The starting design is an 87-residue minibinder that lies across the strands of small ribosomal subunit protein bS6 and reaches the loops beside them. All structures and binding effects described here are computed predictions, not measurements.

Target sequence: MYIIRPDIDKAEYEQVTARYEQAIKENGGNVKEVDEWGTRPFAYEIDHYDKGYYVLMTFTLDTTKLPALEERFKLDERVLRHQVVRLEEQASVPSQAAAA

Starting binder sequence: GPPLARTPKEAYDALPPRVRARVKARVKNLDDEPALRIARYLVAKEFARAGDITMSPPYQAEDGVLAYTVYDKDGKEIVRVPLIPPL

Modelled complex:
């Protein structure tokens, strides 16, 4: 998930989302879904903003490539916050039985 | 309607059994709160697409918590689920 500055236009939101989709693809990953939750107020200000544009991106990526992705988020002035969460794969095969 | 669930576990326990089973399969363990929050949302969307439940889009709930509401097949509110904690 990442949160974009609320003070940029729609074309620039699209540039931000496209940048991170491309970053996944360039590193051999696959983007499954980009779910845009839109602009939401914060309980407290973040970098002097009281709201932000929330994006949930679901993707596959080799874990060795994750630090570079997180660094790109940290350096991007348009991104207020980010969090990467790892989930188990959803399969019809008993992969969860192997994990037990 | 029912109150906003206060913890990831409370929200998980309130979900239908088939939904809970699928959520459990998406996380290493239920104590991983960030993973559980996202897994619940993604699984709820899967069941909503299948027509087993309905759900609201994310909205601003109490105390700035981003949340969504899950309804049964008859449209009755089951639980209001916190998606992310307040920032």
């Amino acid at each position: 998930m990442y949160i974009i500055r609320p003070d940029i236009d729609k074309a620039e939101y699209e540039q931000v989302t496209a940048r991170y989709e491309q970053a996944i693809k360039e590193n051999g990953g696959n983007v499954k879904e980009v779910d845009e939750w839109g602009t939401r107020p914060f309980a407290y200000e973040i970098d002097h903003y009281d709201k932000g544009y929330y994006v949930l991106m679901t993707f596959t990526l080799d874990t060795t490539k994750l630090p570079a992705l997180e660094e790109r988020f940290k350096l991007d002035e348009r991104v207020l916050r980010h969090q990467v969460v790892r989930l188990e794969e959803q399969a019809s095969v008993p992969s969860q039985a192997a994990a037990a | 309607g029912p109150p906003l669930a206060r913890t990831p576990k409370e929200a998980y326990d309130a979900l239908p059994p088939r939904v809970r089973a699928r959520v459990k399969a998406r996380v290493k363990n239920l104590d991983d709160e960030p993973a559980l929050r996202i897994a619940r949302y993604l699984v709820a969307k899967e069941f909503a697409r299948a027509g087993d439940i309905t759900m609201s889009p994310p909205y601003q709930a109490e105390d700035g918590v981003l949340a969504y509401t899950v309804y049964d097949k008859d449209g009755k509110e089951i639980v209001r689920v916190p998606l992310i904690p307040p920032l």

On the binder's third helix, I38 rests on target L56, Y41 hydrogen-bonds to target D35 and W37, and K45 and R49 form salt bridges with the target's acidic patch at E33 and D35. Binder P58, L66 and L83 gather around target W37. The binder's C-terminal L87 meets the target loop around F42, while binder R26 holds the backbone of target E88.

Substitutions are always in the binder, and the starting design is the first lead. Both chains have an L87.

## Variant 1: K45->R and K76->D

Helix residue K45 pairs with target E33 and D35, while loop residue K76 has no stable contact. The predicted interaction is essentially unaffected, so the current lead stays. R45 keeps both salt bridges, suggesting that either positive side chain serves. Extra packing elsewhere, including binder I38 on target V85, brings no net gain.

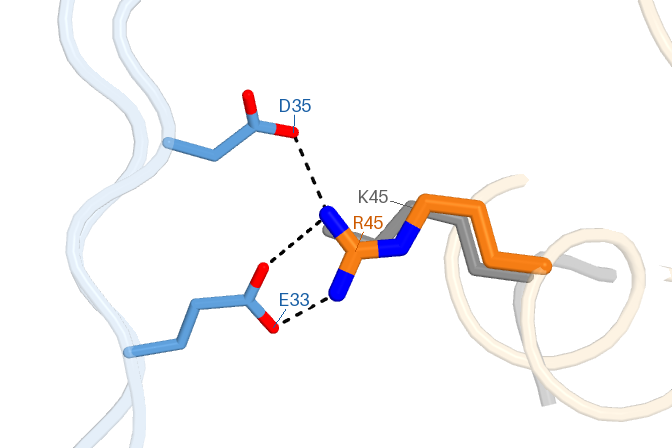
K45->R beside target E33 and D35, with the old side chain gray, the new one orange and target residues blue. In every panel, a dashed line is a polar contact in that particular model; only those that persist from model to model count as bonds in the text.

## Variant 2: L42->Y

L42, on the third helix, grazes target L56, T58 and L87. In this variant, the modelled interaction is greatly weakened, and the substitution is dropped. No reliable bound arrangement emerges. The tyrosine ring may be too bulky for the space between helix and sheet.

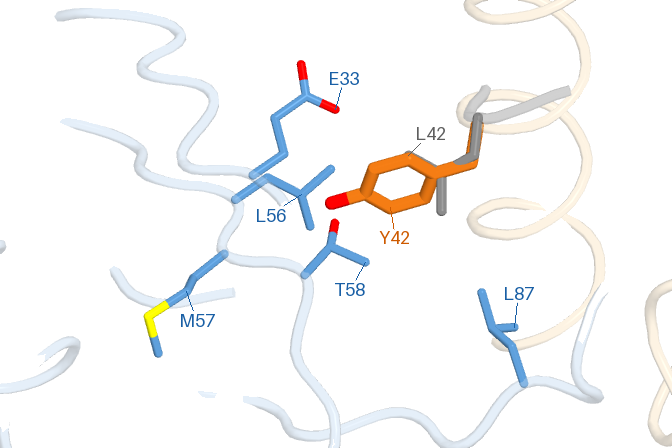
L42->Y laid onto the lead's pose, with target E33, L56, M57, T58 and L87.

## Variant 3: V27->I and L87->W

Loop residue V27 brushes target E88. Binder L87 nestles against target F42, I46 and Y54 and makes a backbone hydrogen bond to Y44. With both substitutions, the binder is predicted to bind more loosely, and neither is kept.

I27 reaches target L87, while W87 leaves the leucine's partners for target I3, R81 and Q83. The indole may not fit the original site, though I27 could share responsibility.

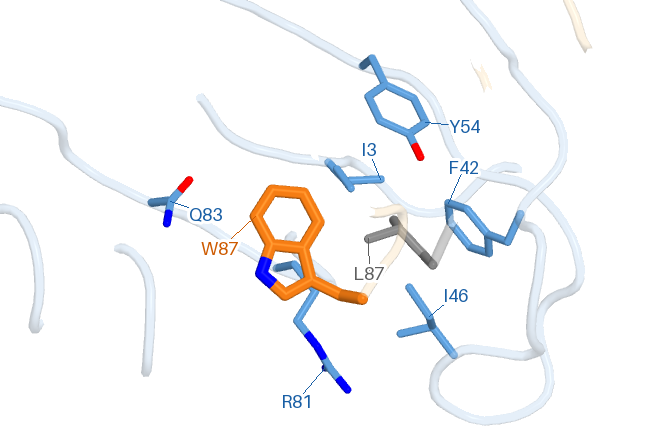
L87->W among target I3, F42, I46, Y54, R81 and Q83.

## Variant 4: A39->N and L87->M

A39, on the third helix, just reaches target L87, and binder L87 sits against target F42, I46 and Y54. After these substitutions, predicted affinity is far lower, and the current lead stands. The binder cannot be placed with confidence. A polar amide might be poorly suited to the target's leucine, but this pair alone cannot show which substitution matters.

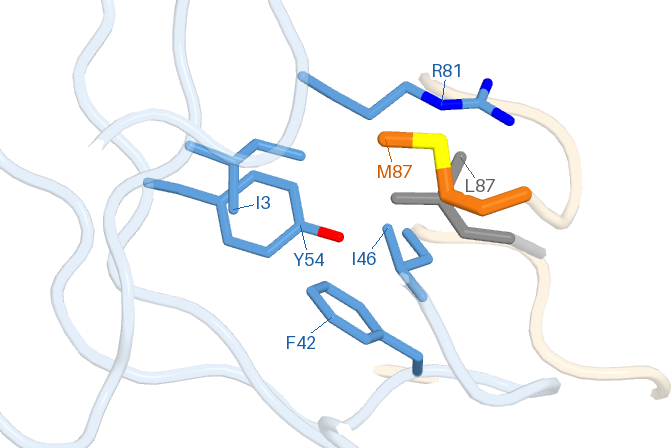
L87->M with target I3, F42, I46, Y54 and R81.

## Variant 5: Y41->F and L87->K

Y41 hydrogen-bonds to target D35 and W37 and leans on L56, while binder L87 occupies the greasy patch around target F42. The computed interaction suffers badly, and both are discarded. The bound geometry is uncertain. Phenylalanine lacks the hydrogen-bonding hydroxyl, and lysine brings charge to a hydrophobic site near target R81, so either could be costly.

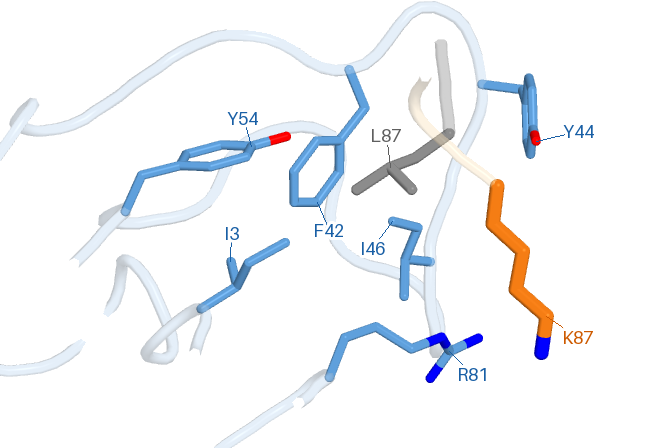
L87->K with target I3, F42, Y44, I46, Y54 and R81.

## Variant 6: P58->Y

Loop residue P58 lies against target W37, and its backbone hydrogen-bonds to target R40. In this variant, the predicted interaction is weakened, so proline stays.

The binder shifts, and Y58 rests on target R40 without the hydrogen bond. Binder Q60, L66 and I84 lose contact with target P41, W37 and Y54, respectively. The compact, rigid proline probably helps seat this whole region.

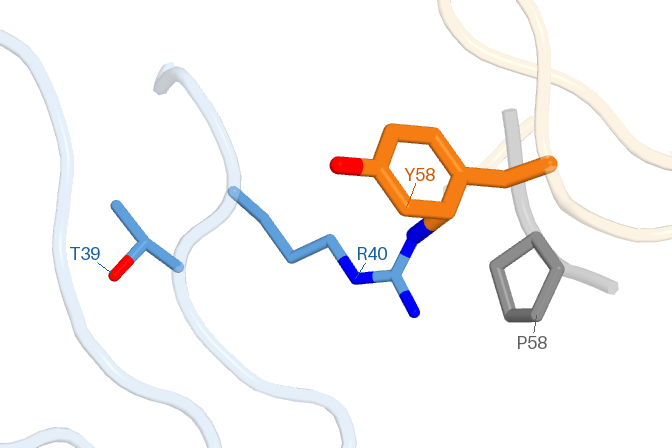
P58->Y near target T39 and R40, with the old binder laid onto the new pose.

## Variant 7: A39->V and L42->M

Both helix residues lightly touch target L87, and L42 also skims target L56 and T58. With the pair in place, the binder is expected to bind far more loosely, and the current lead is retained. There is no dependable pose to inspect. Valine's branching may strain the helix, or methionine may fit the sheet less well than leucine.

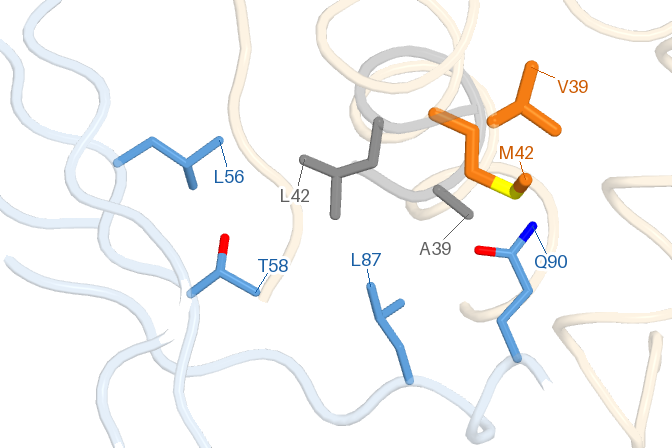
L42->M and A39->V laid onto the lead's pose, with target L56, T58, L87 and Q90.

## Variant 8: A35->E and Y41->L

On the third helix, A35 grazes target V85, R86 and L87, while Y41 engages target D35, W37 and L56. After both substitutions, computed affinity is much lower, and neither carries forward. The binder's position is unresolved. Leucine cannot supply tyrosine's ring or hydrogen bonds, a plausible cause, although glutamate could also crowd the target loop.

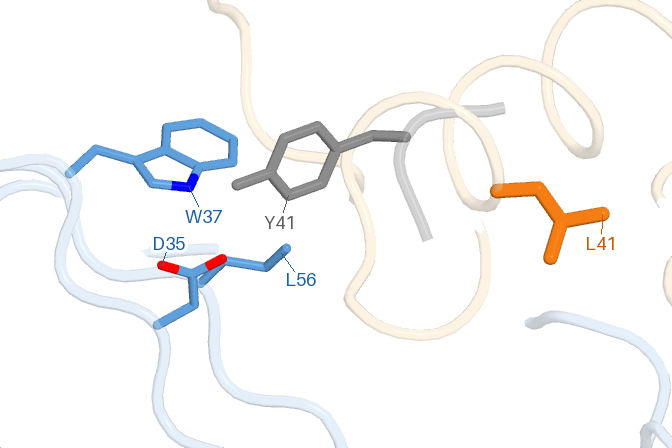
Y41->L laid onto the lead's pose, with target D35, W37 and L56.

## Variant 9: L87->M

Binder L87, which contacts target F42, I46, Y54 and the Y44 backbone, now changes alone. The modelled interaction is largely unaffected, and the current lead stays.

M87 keeps target F42 and I46 and trades Y54 and the backbone bond for I3 and R81. The site appears to accommodate a flexible chain, which points to A39->N, alone or in combination, as the problem in variant 4.

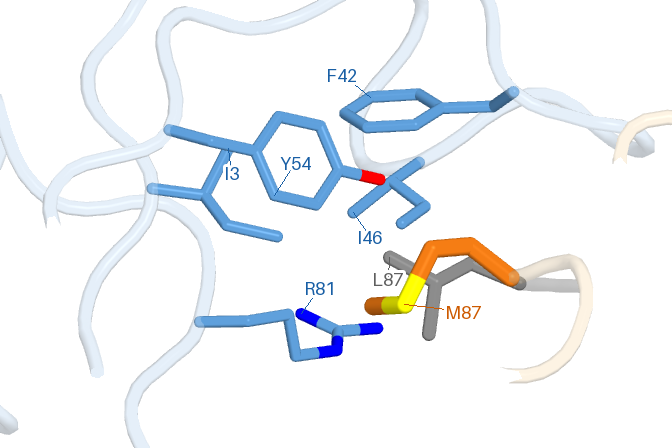
L87->M beside target I3, F42, I46, Y54 and R81.

## Variant 10: Q60->K

Q60, on the first strand, rests against target P41. In this variant, the predicted interaction is weakened, and lysine is not adopted. K60 finds no lasting partner, binder P58 and L66 lose target W37, and binder I84 loses target Y54. Repulsion from target R40 might be unsettling this edge of the interface.

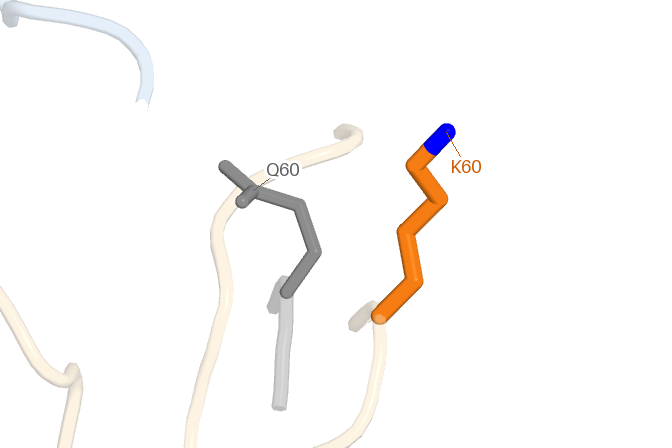
Q60->K with the old binder laid onto the new pose and no target residue close enough to draw.

## Variant 11: K28->Y and D63->N

Both positions are in loops, where K28 lies against target E88 and D63 has no persistent contact. Once both are changed, the binder is predicted to bind much more loosely, so the current lead remains. No trustworthy pose results. Removing a positive charge beside the target's glutamate may hurt, but an effect of N63 on the binder's own loop cannot be excluded.

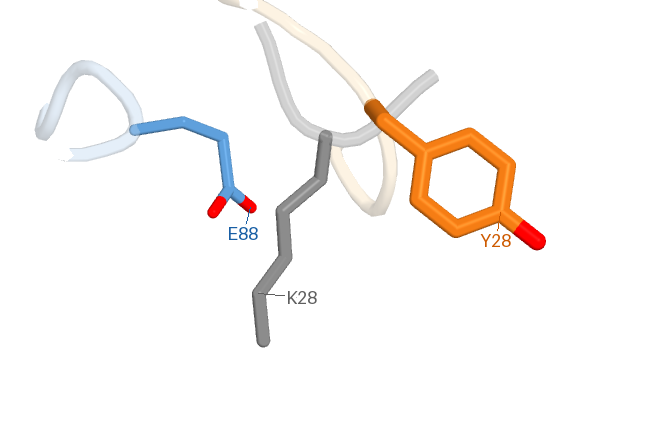
K28->Y beside target E88.

## Variant 12: V43->H

V43 sits on the third helix without consistently touching the target. After V43->H, predicted affinity is far lower, and valine stays. The complex is poorly defined, and contacts do not explain the loss. A larger, polar ring may disturb the binder's own packing.

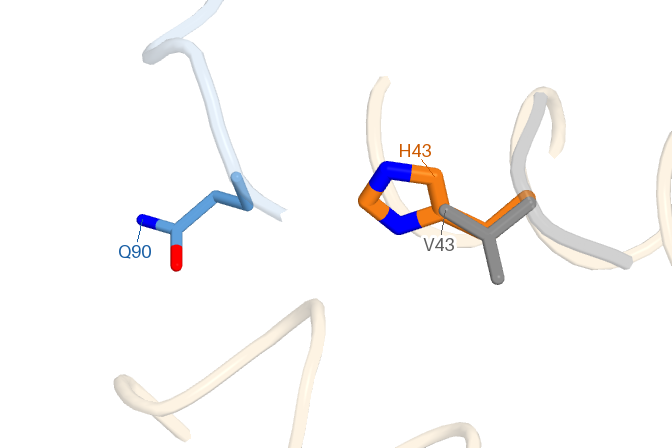
V43->H with target Q90.

## Variant 13: R22->K and K45->E

R22, on the second helix, brushes target Q90, and K45 forms salt bridges with target E33 and D35. The computed interaction suffers severely, and the pair is set aside. No clear binding mode appears. Placing glutamate opposite the target's acids is the likelier cause, though R22->K is not tested separately.

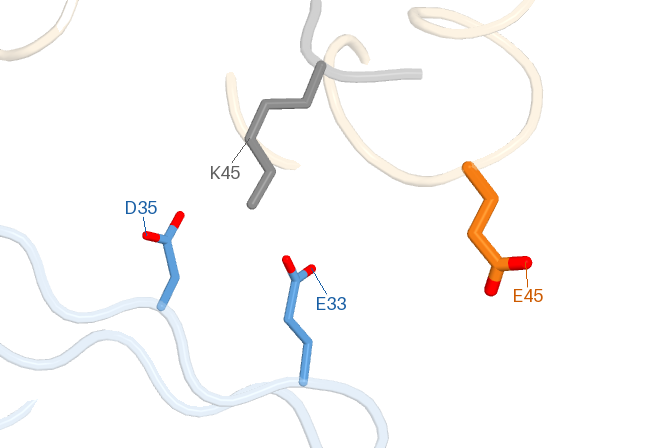
K45->E laid onto the lead's pose, with target E33 and D35.

## Variant 14: A39->M

Helix residue A39 makes only glancing contact with target L87. In this variant, the predicted interaction is roughly preserved, leaving the current lead in place.

M39 packs against target L87 and E89. Binder R26 moves its backbone bond from target E88 to Q90, binder K28 takes over at E88, and binder I84 loses target Y54. Gains and losses seem to cancel. Since methionine fits, size alone is unlikely to explain the asparagine and valine variants.

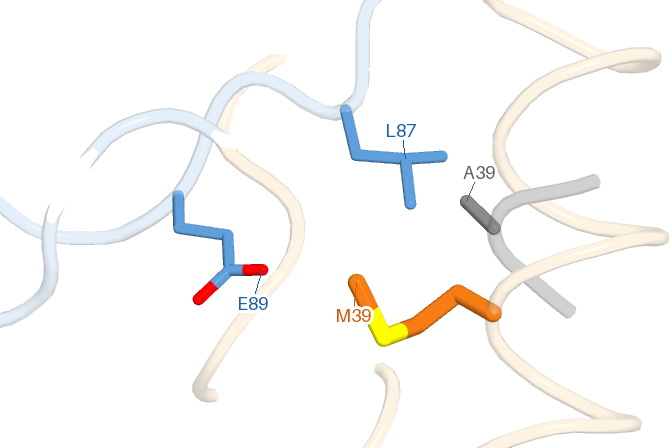
A39->M with target L87 and E89.

## Variant 15: I84->V

I84, on the third strand, contacts target M1 and Y54. With valine there, the binder is predicted to bind more tightly, and this variant becomes the current lead. V84 lies against target W37 instead. Trimming a methyl group may let the strand settle against the tryptophan while keeping a branched hydrophobic side chain.

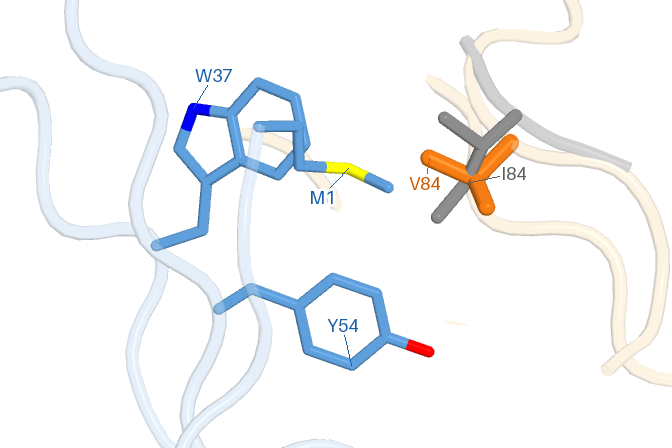
I84->V with target M1, W37 and Y54.

## Variant 16: E46->I and V84->A

E46, on the third helix, has no regular target partner, while V84 touches target W37. After these substitutions, modelled affinity is far lower, so the current lead keeps E46 and V84. The pose is unreliable. Alanine may be too small to pack against the tryptophan, but isoleucine could also upset the helix.

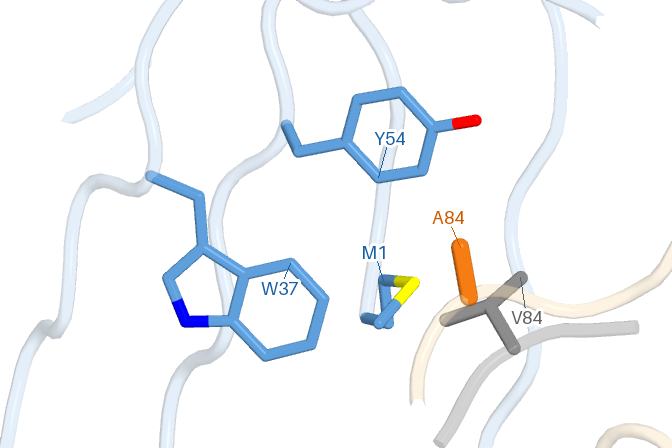
V84->A with target M1, W37 and Y54.

## Variant 17: Q60->A and L87->Q

Q60 touches target P41. In the current lead, binder L87 contacts target F42, I46 and Y54, with backbone bonds to A43 and Y44. The predicted interaction benefits, and both substitutions join V84 in the current lead.

A60 still meets target P41. Q87 keeps the backbone bonds but packs against target I3, and binder L66 loses target W37. A methyl group may suffice at position 60, and glutamine may suit a partly exposed terminus, but neither can be credited alone.

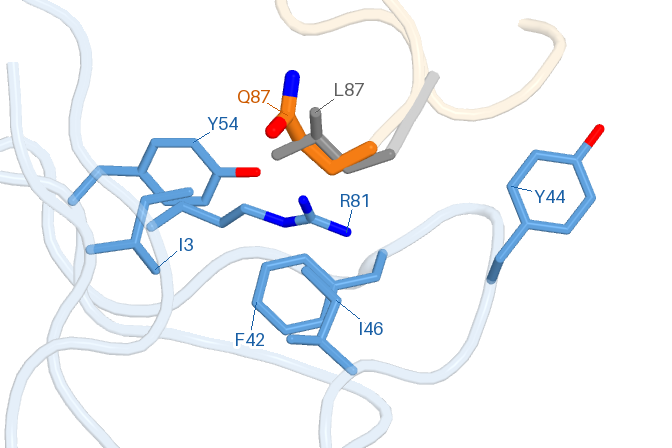
L87->Q with target I3, F42, Y44, I46, Y54 and R81.

## Variant 18: E77->P

Loop residue E77 makes no sustained contact with the target. In this variant, the computed interaction is about the same, and the current lead is unchanged. P77 has no steady partner either, and the loop apparently tolerates the stiffer, uncharged residue.

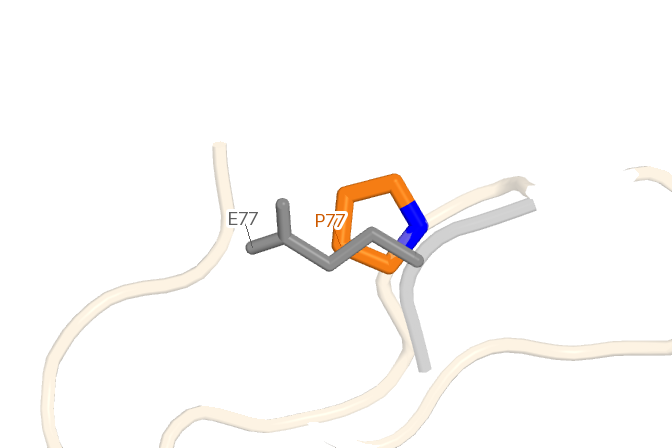
E77->P, with no target residue near enough to draw.

## Variant 19: A14->K and Y68->F

Neither A14, on the first helix, nor Y68, on the second strand, holds a target contact. With both changed, the binder is expected to bind more tightly, and this variant becomes the current lead.

The new residues also stay off the interface, but binder L66 regains target W37. An indirect effect on the binder's packing or charge is possible, though the contacts do not reveal which substitution helps.

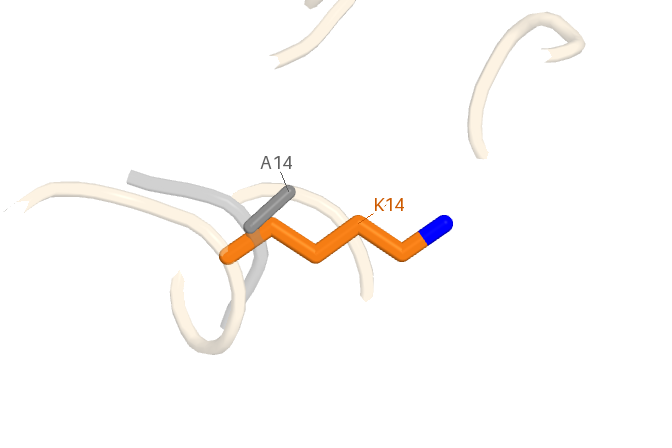
A14->K, with no target residue near enough to draw.

## The resulting design

The best design overall is variant 19, which carries A14->K, Q60->A, Y68->F, I84->V and L87->Q. It is predicted to bind far better than the starting design, and its interface is modelled with confidence.

Final binder sequence: GPPLARTPKEAYDKLPPRVRARVKARVKNLDDEPALRIARYLVAKEFARAGDITMSPPYAAEDGVLAFTVYDKDGKEIVRVPLVPPQ

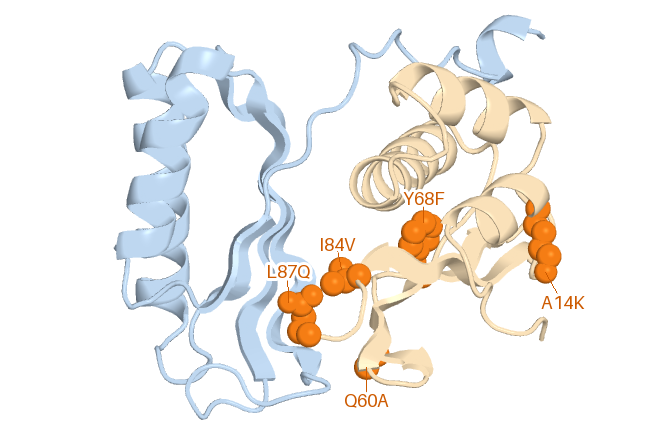
The whole final complex, with the target pale blue, the binder pale orange and side chains that differ from the start as orange spheres.

## What this target wants

The predictions favor a binder that surrounds target W37 with closely fitted hydrophobic side chains, here P58, L66, L83 and V84. At position 84, valine, which also touches target M1 in the final complex, does better than isoleucine. On the helix, they favor I38 against target L56, a tyrosine at 41 to hydrogen-bond with target D35 and W37, and a positive residue at 45 facing target E33 and D35.

At the edges, backbone hydrogen bonds tie binder R26 to target E88 and binder Q87 to target A43 and Y44. Binder position 87 accepts leucine, methionine or, alongside A60, glutamine, and alanine at 60 is enough to reach target P41.

The predictions argue against tyrosine at binder positions 42 and 58, histidine at 43 and lysine at 60, so even residues with little target contact need care. With less certainty, because the substitutions come in pairs, they also discourage an acid at 45, replacing Y41 or K28, asparagine at 39, alanine at 84, and tryptophan or lysine at 87.